# A helical minibinder against the pyruvate dehydrogenase complex repressor

Our starting design was a 67-residue minibinder that laid two helices across a largely helical surface of its target, the bacterial pyruvate dehydrogenase complex repressor. All the structures here were predicted by computer, and each outcome was calculated from the modelled interface rather than measured.

The target sequence: MTIKQNGSVGGLFTPIRIERVADKVAEQLKRLISDGVVKVGDRLPPERELAEQMGVSRASVREALQQLEMQGMLEIVHGGGSIVRNITGQEIRKTLELFLERDPKRVLELAELRAFMEAWAAREAARHRTEAELETMRGYLEEMERDFERGQIRYDVDFKYHTEIAGATHNTIYLHLIDNIYNLINYSIKVHREEVFTGRGDQETILNHHRNIFNAIRDRNPDAAEVAMKEHLAFVVREFKRKFFPD

The starting binder: SRPMTPKEEKEYDKQELIRLFRKMMKAFARTIKRSKEEGEKGADALKVFQYIYNDLEIALAAAEAQD

Predicted structure:
């Protein structure tokens, strides 16, 4: 196959993001389990067979399986292979959505949990973020700015912004935990964006909160990042209370 | 007032993570208790929250054991 030499494919190349092979293996396995393609009780192939099928080293597969076992998504069994445990991301999401729809007090509890958890994460992200992570955060913020100008409400971009902040902590124990409650956080953001913050003034306030958080993380100011996230989530809690517990 | 040494900063980070995990454990314990009180209606939620709580308990123990 001959590659064009005149350079007519300009603008097709983007920065290459370097990720550990073990993380990519874990991500693929996690998606299959979370989507229900691989079900509770199913047995994954042994490390050697997985490595062959995925085109990676056995060491990378072993590390990925250990990550997933630590997250509780599977159990590595003596004699080889792994067994998917009781809980998938899909089962978690479905259970929590049904559960949270029927009890606004639990949605409020989740918002309060997010308040101290994500304030800590913003503080640590300001200390530990890379330039690449900052650029990704900037991209999501710009998407939210465009959505605001268009009068659109999209919770998925908001969720990705918060997830990128969590990743920028570079704390492996915390990242393990956030994976386990990922669907809780996504659902909380969905409810707040779609059901609570429907007015343009509230949307502008939330956008300003996201700007303040970004600026503190950009400036590597942990105290300011923590305060900005606390203020953001205090607003979320207050407005949720106002809508669902008006007294 | 003065900057922390690398050793002091590591200990501070450890204690902040422990504090965070204990807060999270309290929040999930409350949700687990409510799910138990709901009987069969809360059984699926209990399974999910208990799983997350057990994982958090292991993580907290690991963080506390670091020296």

Along the binder's first helix, L17, L20, F21, M24 and F28 met a hydrophobic stretch that included target L113, F116, M117, W120, I173 and L177. Salt bridges flanked it, from binder E9 and D13 at one end and R34 and E38 at the other. The second helix added nonpolar contacts and a hydrogen bond from binder D55 to target N180.

Each candidate was made from the best design so far, the parent, and compared with it. All changes were in the binder.

## E9D/R34N/A45L

The first candidate, E9D/R34N/A45L, was predicted to bind more weakly. Binder E9 had formed a salt bridge with target R127, R34 had paired with target D103 and E109, and A45 had rested on target F99. The candidate could not be placed reliably, so its contacts were unknown. Lost charge pairing may have contributed, but no single change could be blamed.

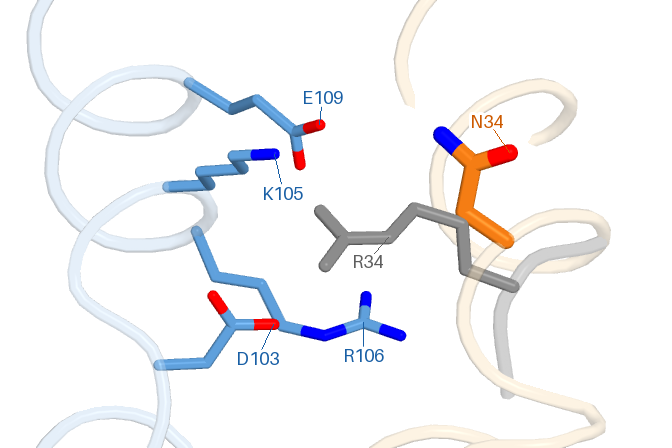
R34N overlaid on the parent's pose, with the old side chain gray, the new one orange, and target D103, K105, R106 and E109 blue. Each close-up shows one of several predicted models, with close polar atoms joined by dashes; only those that persist from model to model count as bonds in the text.

## L20F/F21D/F28G

Predicted binding also weakened with L20F/F21D/F28G. In the parent's first helix, L20 had sat against target F116, M117, W120 and Y174, F21 against I173 and L177, and F28 against L113, I181 and L184. No dependable arrangement emerged. Crowding, a charge facing nonpolar groups and a helix-loosening glycine were all possible causes.

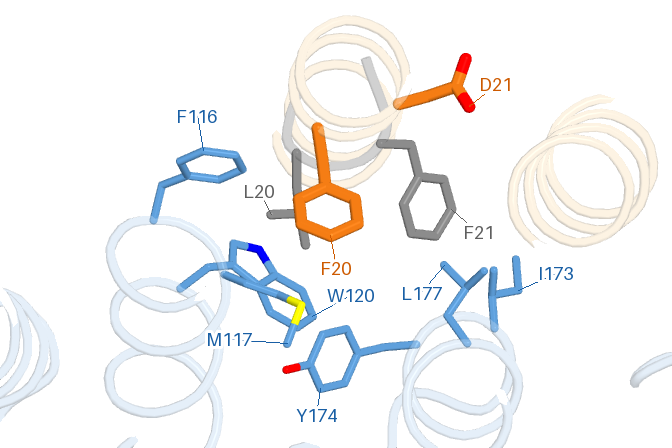
L20F and F21D overlaid on the parent's pose, near target F116, W120, I173 and L177.

## F21Y/S35W/Y51D

With F21Y/S35W/Y51D, the design was expected to bind more weakly. Binder F21 had contacted target I173 and L177, S35 had grazed target F99 and R106, and Y51, on the second helix, had leaned on target I87. The new placement was uncertain, leaving open whether the hydroxyl, the bulky tryptophan or the lost ring mattered most.

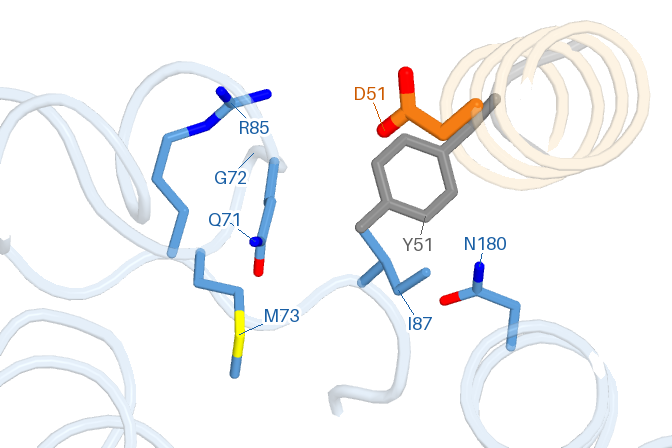
Y51D with target Q71, M73, R85, I87 and N180.

## L20F/M24L/S35D

Next came L20F/M24L/S35D, for which the prediction was weaker binding. Binder L20 and M24 had occupied neighbouring helical turns, both touching target M117, while S35 had made only glancing contact. The complex could not be modelled with confidence. The first two changes preserved hydrophobicity, so their shapes, or the new charge at position 35, may have been responsible.

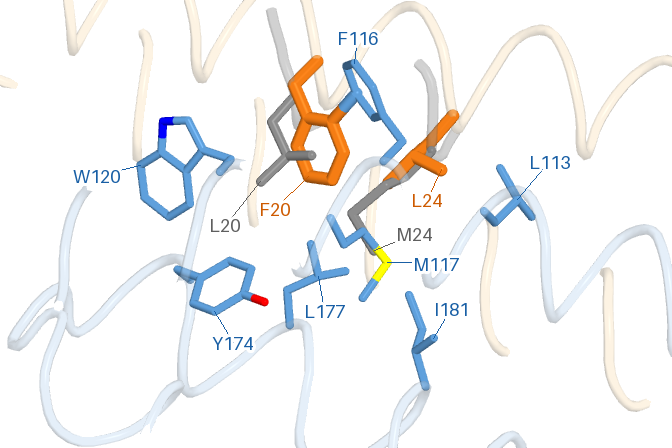
L20F and M24L among target L113, F116, M117 and W120.

## E38W

On its own, E38W was predicted to weaken binding. Binder E38, near the end of the first helix, had formed a salt bridge with target R106 while lying close to the negative D103. Tryptophan gave no trustworthy pose. Perhaps losing the bridge and adding bulk outweighed any relief from repulsion.

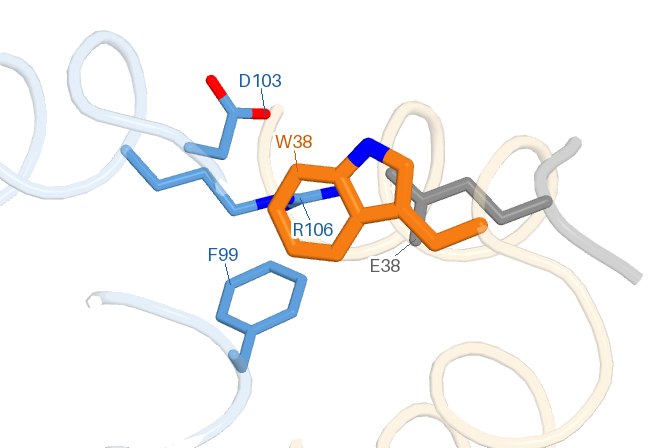
E38W overlaid on the parent's pose, beside target F99, D103 and R106.

## A45V

A45V left predicted binding about the same, and the parent was retained. Like alanine, valine at this second-helix position rested on target F99. A hydrogen bond also appeared between binder T31 and target E109. The site seemed to accept a somewhat larger nonpolar group without rewarding it.

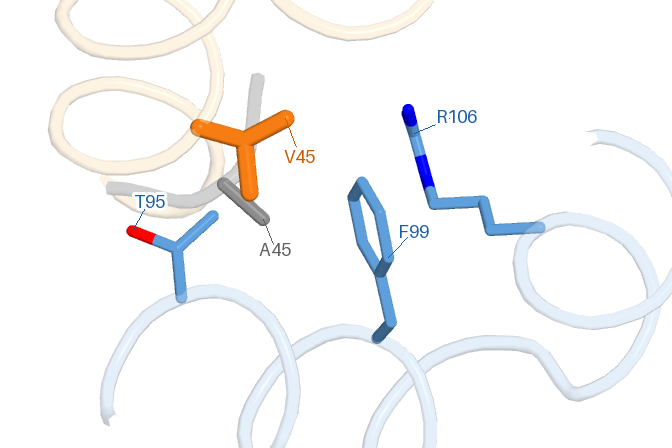
A45V with target T95, F99 and R106.

## M24I

The M24I candidate was predicted to bind more weakly. Binder M24 had reached from the middle of the first helix to target L113 and M117, and the isoleucine model was too uncertain to interpret. Isoleucine branches next to the backbone, so it may have lacked the reach and flexibility of methionine.

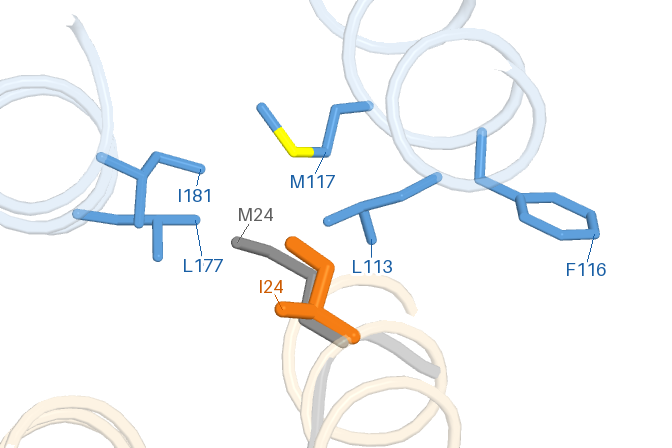
M24I facing target L113, F116 and M117.

## M24F

At the same position, M24F also gave weaker predicted binding. Whether the ring could take over methionine's contacts with target L113 and M117 was unclear, because the binder found no convincing placement. Together with isoleucine, this suggested that shape mattered here as well as hydrophobicity.

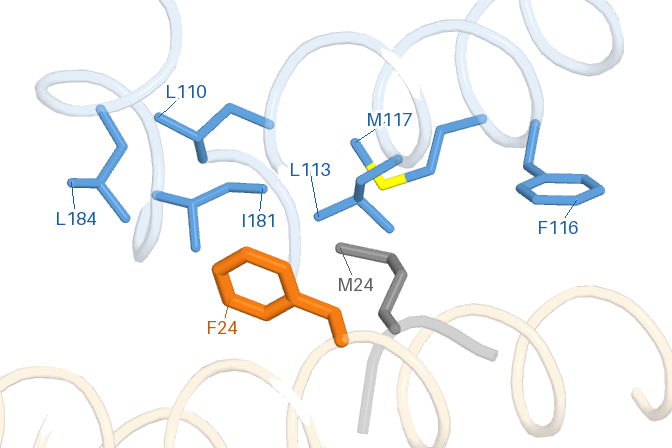
M24F among target L110, L113, F116, M117 and I181.

## F28K

With F28K, the design was computed to bind more weakly. Binder F28 had faced target L113, I181 and L184, and the lysine's contacts could not be established. Those nonpolar residues offered nothing to balance a positive charge, which probably made lysine costly.

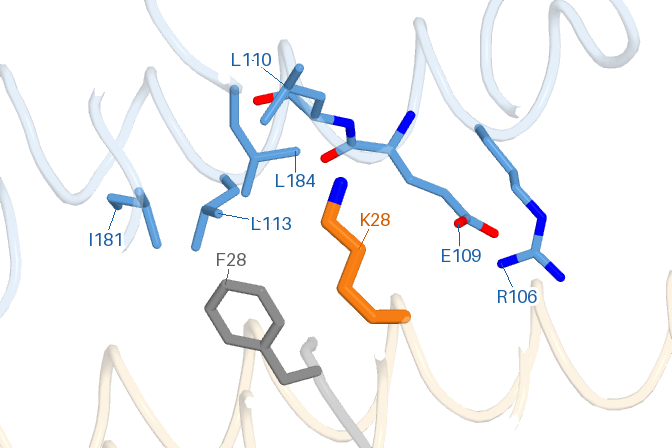
F28K overlaid on the parent's pose, near target L113, I181 and L184.

## D55Q

The D55Q candidate was predicted to bind far more tightly, and it became the parent. On the second helix, D55 had hydrogen-bonded to target N180. Glutamine kept that bond and also settled against N180 and I181. Being longer and neutral, it plausibly suited this border between polar and hydrophobic surface.

Elsewhere, binder Y12 gained contact with target R127, while binder D44 met target T95 and formed a salt bridge with R102. Some of the benefit may therefore have come from a wider adjustment of the interface.

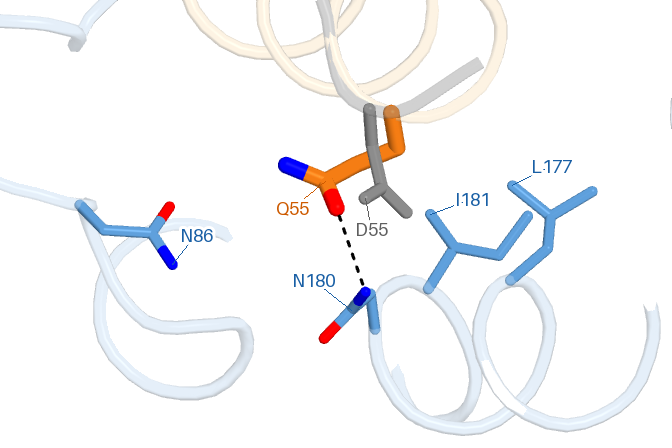
D55Q with the old binder overlaid on the new pose, beside target N86, L177, N180 and I181.

## E9D/R34K/A59K

Against this new parent, E9D/R34K/A59K was predicted to bind more weakly. Binder D9 preserved the salt bridge to target R127, but K34 lost arginine's bridge to target E109 and had no lasting partner. Binder A59 had touched target L177, whereas K59 also reached I173 and H176. Binder D13 gained a hydrogen bond to target H128, and I58 met target M73. The lost bridge, or lysine's charge near nonpolar surface, may have outweighed those additions.

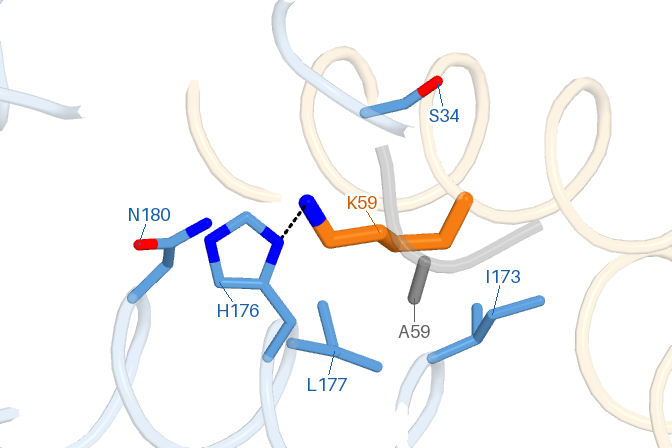
A59K with target I173, H176, L177 and N180.

## E57G

E57G made no appreciable difference to predicted binding and was not kept. Neither residue at this second-helix position engaged the target consistently, which probably explained the tolerance. Elsewhere, binder K47 picked up contact with target I87, and binder I52 lost contact with target L113.

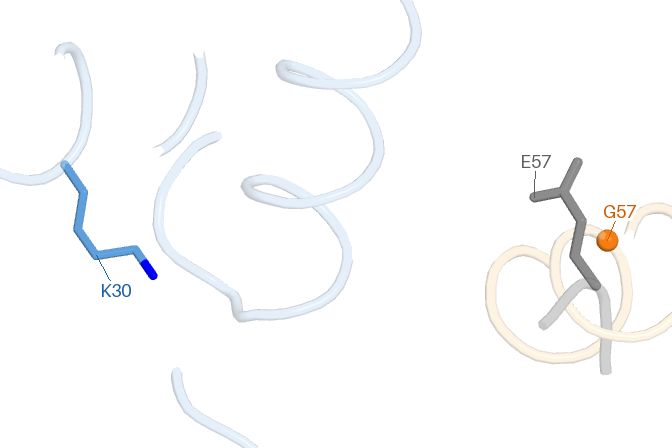
E57G shown with target K30.

## E16S

E16S brought tighter predicted binding and was carried forward alongside D55Q. On the first helix, glutamate had only brushed target W120, whereas serine formed a hydrogen bond with it. The short hydroxyl side chain apparently fitted beside the ring, and removing a negative charge in the neighbourhood of target E124 may also have helped.

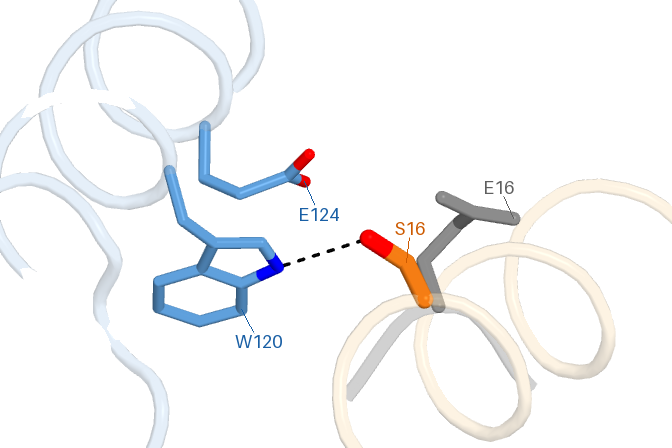
E16S beside target W120 and E124.

## M24E

For M24E, the model pointed to weaker binding. Binder M24 had contacted target L113, F116 and M117 in this parent. Glutamate held on to L113 and F116 but lost M117. A flexible chain was seemingly not enough when it brought a charge into a hydrophobic patch.

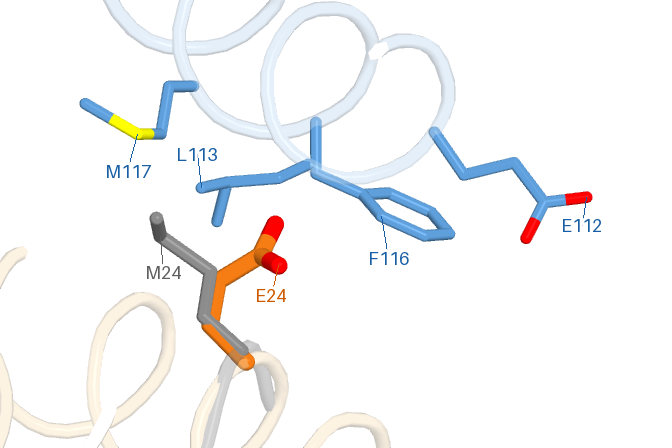
M24E with target E112, L113, F116 and M117.

## S16M/M24L/A45D

The combination S16M/M24L/A45D was predicted to bind far more weakly. It removed the binder hydroxyl that had bonded to target W120, reshaped the side chain facing target L113, F116 and M117, and put a charge where alanine had met target F99. Each could have hurt, but without a reliable structure the large loss could not be traced further.

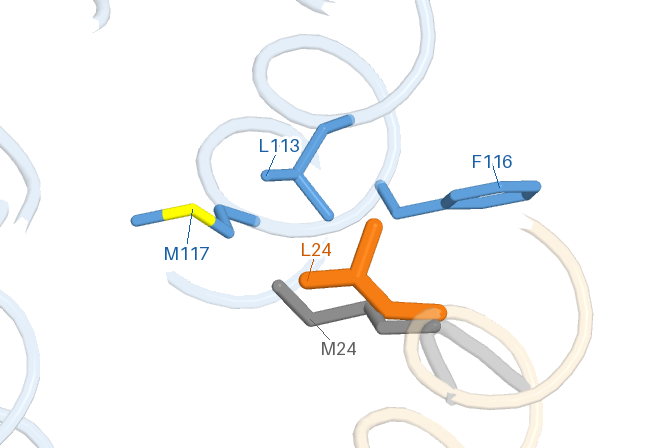
M24L overlaid on the parent's pose, against target L113, F116 and M117.

## M4I/Y12F/L17K

Much weaker binding was also predicted for M4I/Y12F/L17K. Binder M4, in a loop, had skimmed target R127. Y12 had lain against that arginine and hydrogen-bonded to target R123, while L17 had nestled among target W120, N171 and I173. The candidate's position remained unresolved. Losing the tyrosine hydroxyl and introducing a long, charged side chain at position 17 were both plausible costs.

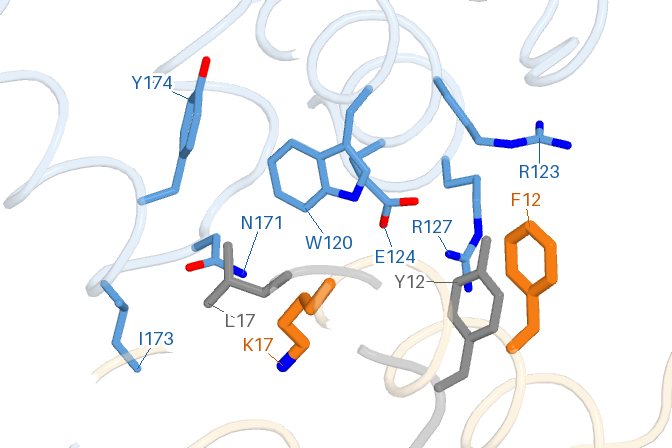
L17K and Y12F with target W120, R123, R127, N171 and I173.

## M4L/L17T/F28A

M4L/L17T/F28A was predicted to bind more tightly, and all three changes were kept. Binder L4 lost methionine's faint contact with target R127. T17 traded leucine's packing against target W120, N171 and I173 for a hydrogen bond to N171, in a target loop. A28 scarcely reached target L113, where phenylalanine had rested.

Meanwhile, binder F49 gained contact with L113, and binder R30 formed a salt bridge with target E112. The new hydrogen bond may have helped, and alanine may have made room for F49, but no candidate tested these changes separately.

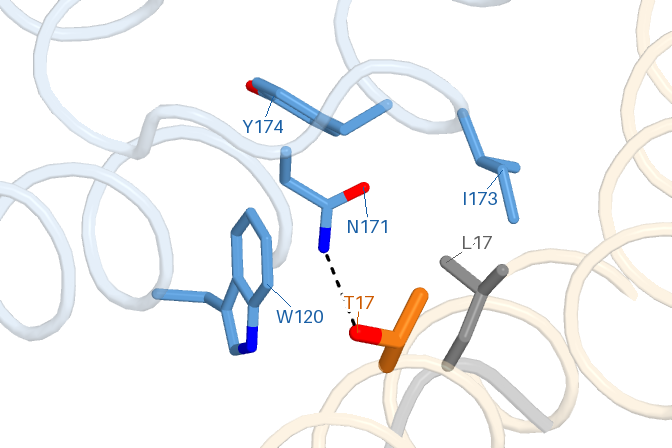
L17T beside target W120, N171, I173 and Y174.

## M4L/E16S/L17T/F28A/D55Q together

These accumulated changes gave the best design overall, which had a confidently modelled interface and was predicted to bind far more tightly than the start.

Its sequence: SRPLTPKEEKEYDKQSTIRLFRKMMKAAARTIKRSKEEGEKGADALKVFQYIYNQLEIALAAAEAQD

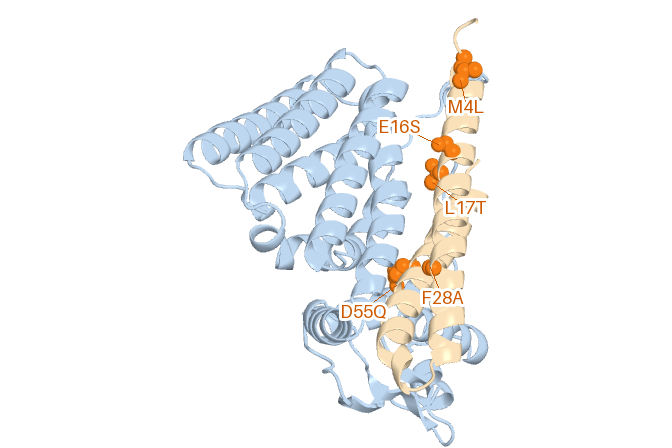
The whole final complex, with the target pale blue, the binder pale orange and the side chains of M4L/E16S/L17T/F28A/D55Q as orange spheres.

So what did this target want from a binder? The predictions favored a hydrophobic centre, with binder L20, F21 and M24 covering the surface around target F116, W120 and I173, and binder V48, F49, Y51, I52 and L56 extending it along the second helix. Position 24 was particular: methionine outperformed isoleucine, phenylalanine and glutamate. Position 45 accepted alanine or valine, and position 28 could shrink to alanine, at least alongside other changes.

Around that centre, the predictions favored neutral hydrogen-bonding side chains: binder Q55 at target N180, S16 at target W120 and, less certainly, T17 at target N171. Farther out, they favored complementary charges, with binder E9 and D13 facing target R127, R30 and R34 facing target E112 and E109, and E38 facing target K105 and R106. The clearest things to avoid, by these predictions, were charges at binder positions 24 and 28, a branched or aromatic replacement for M24, and a bulky ring in place of E38.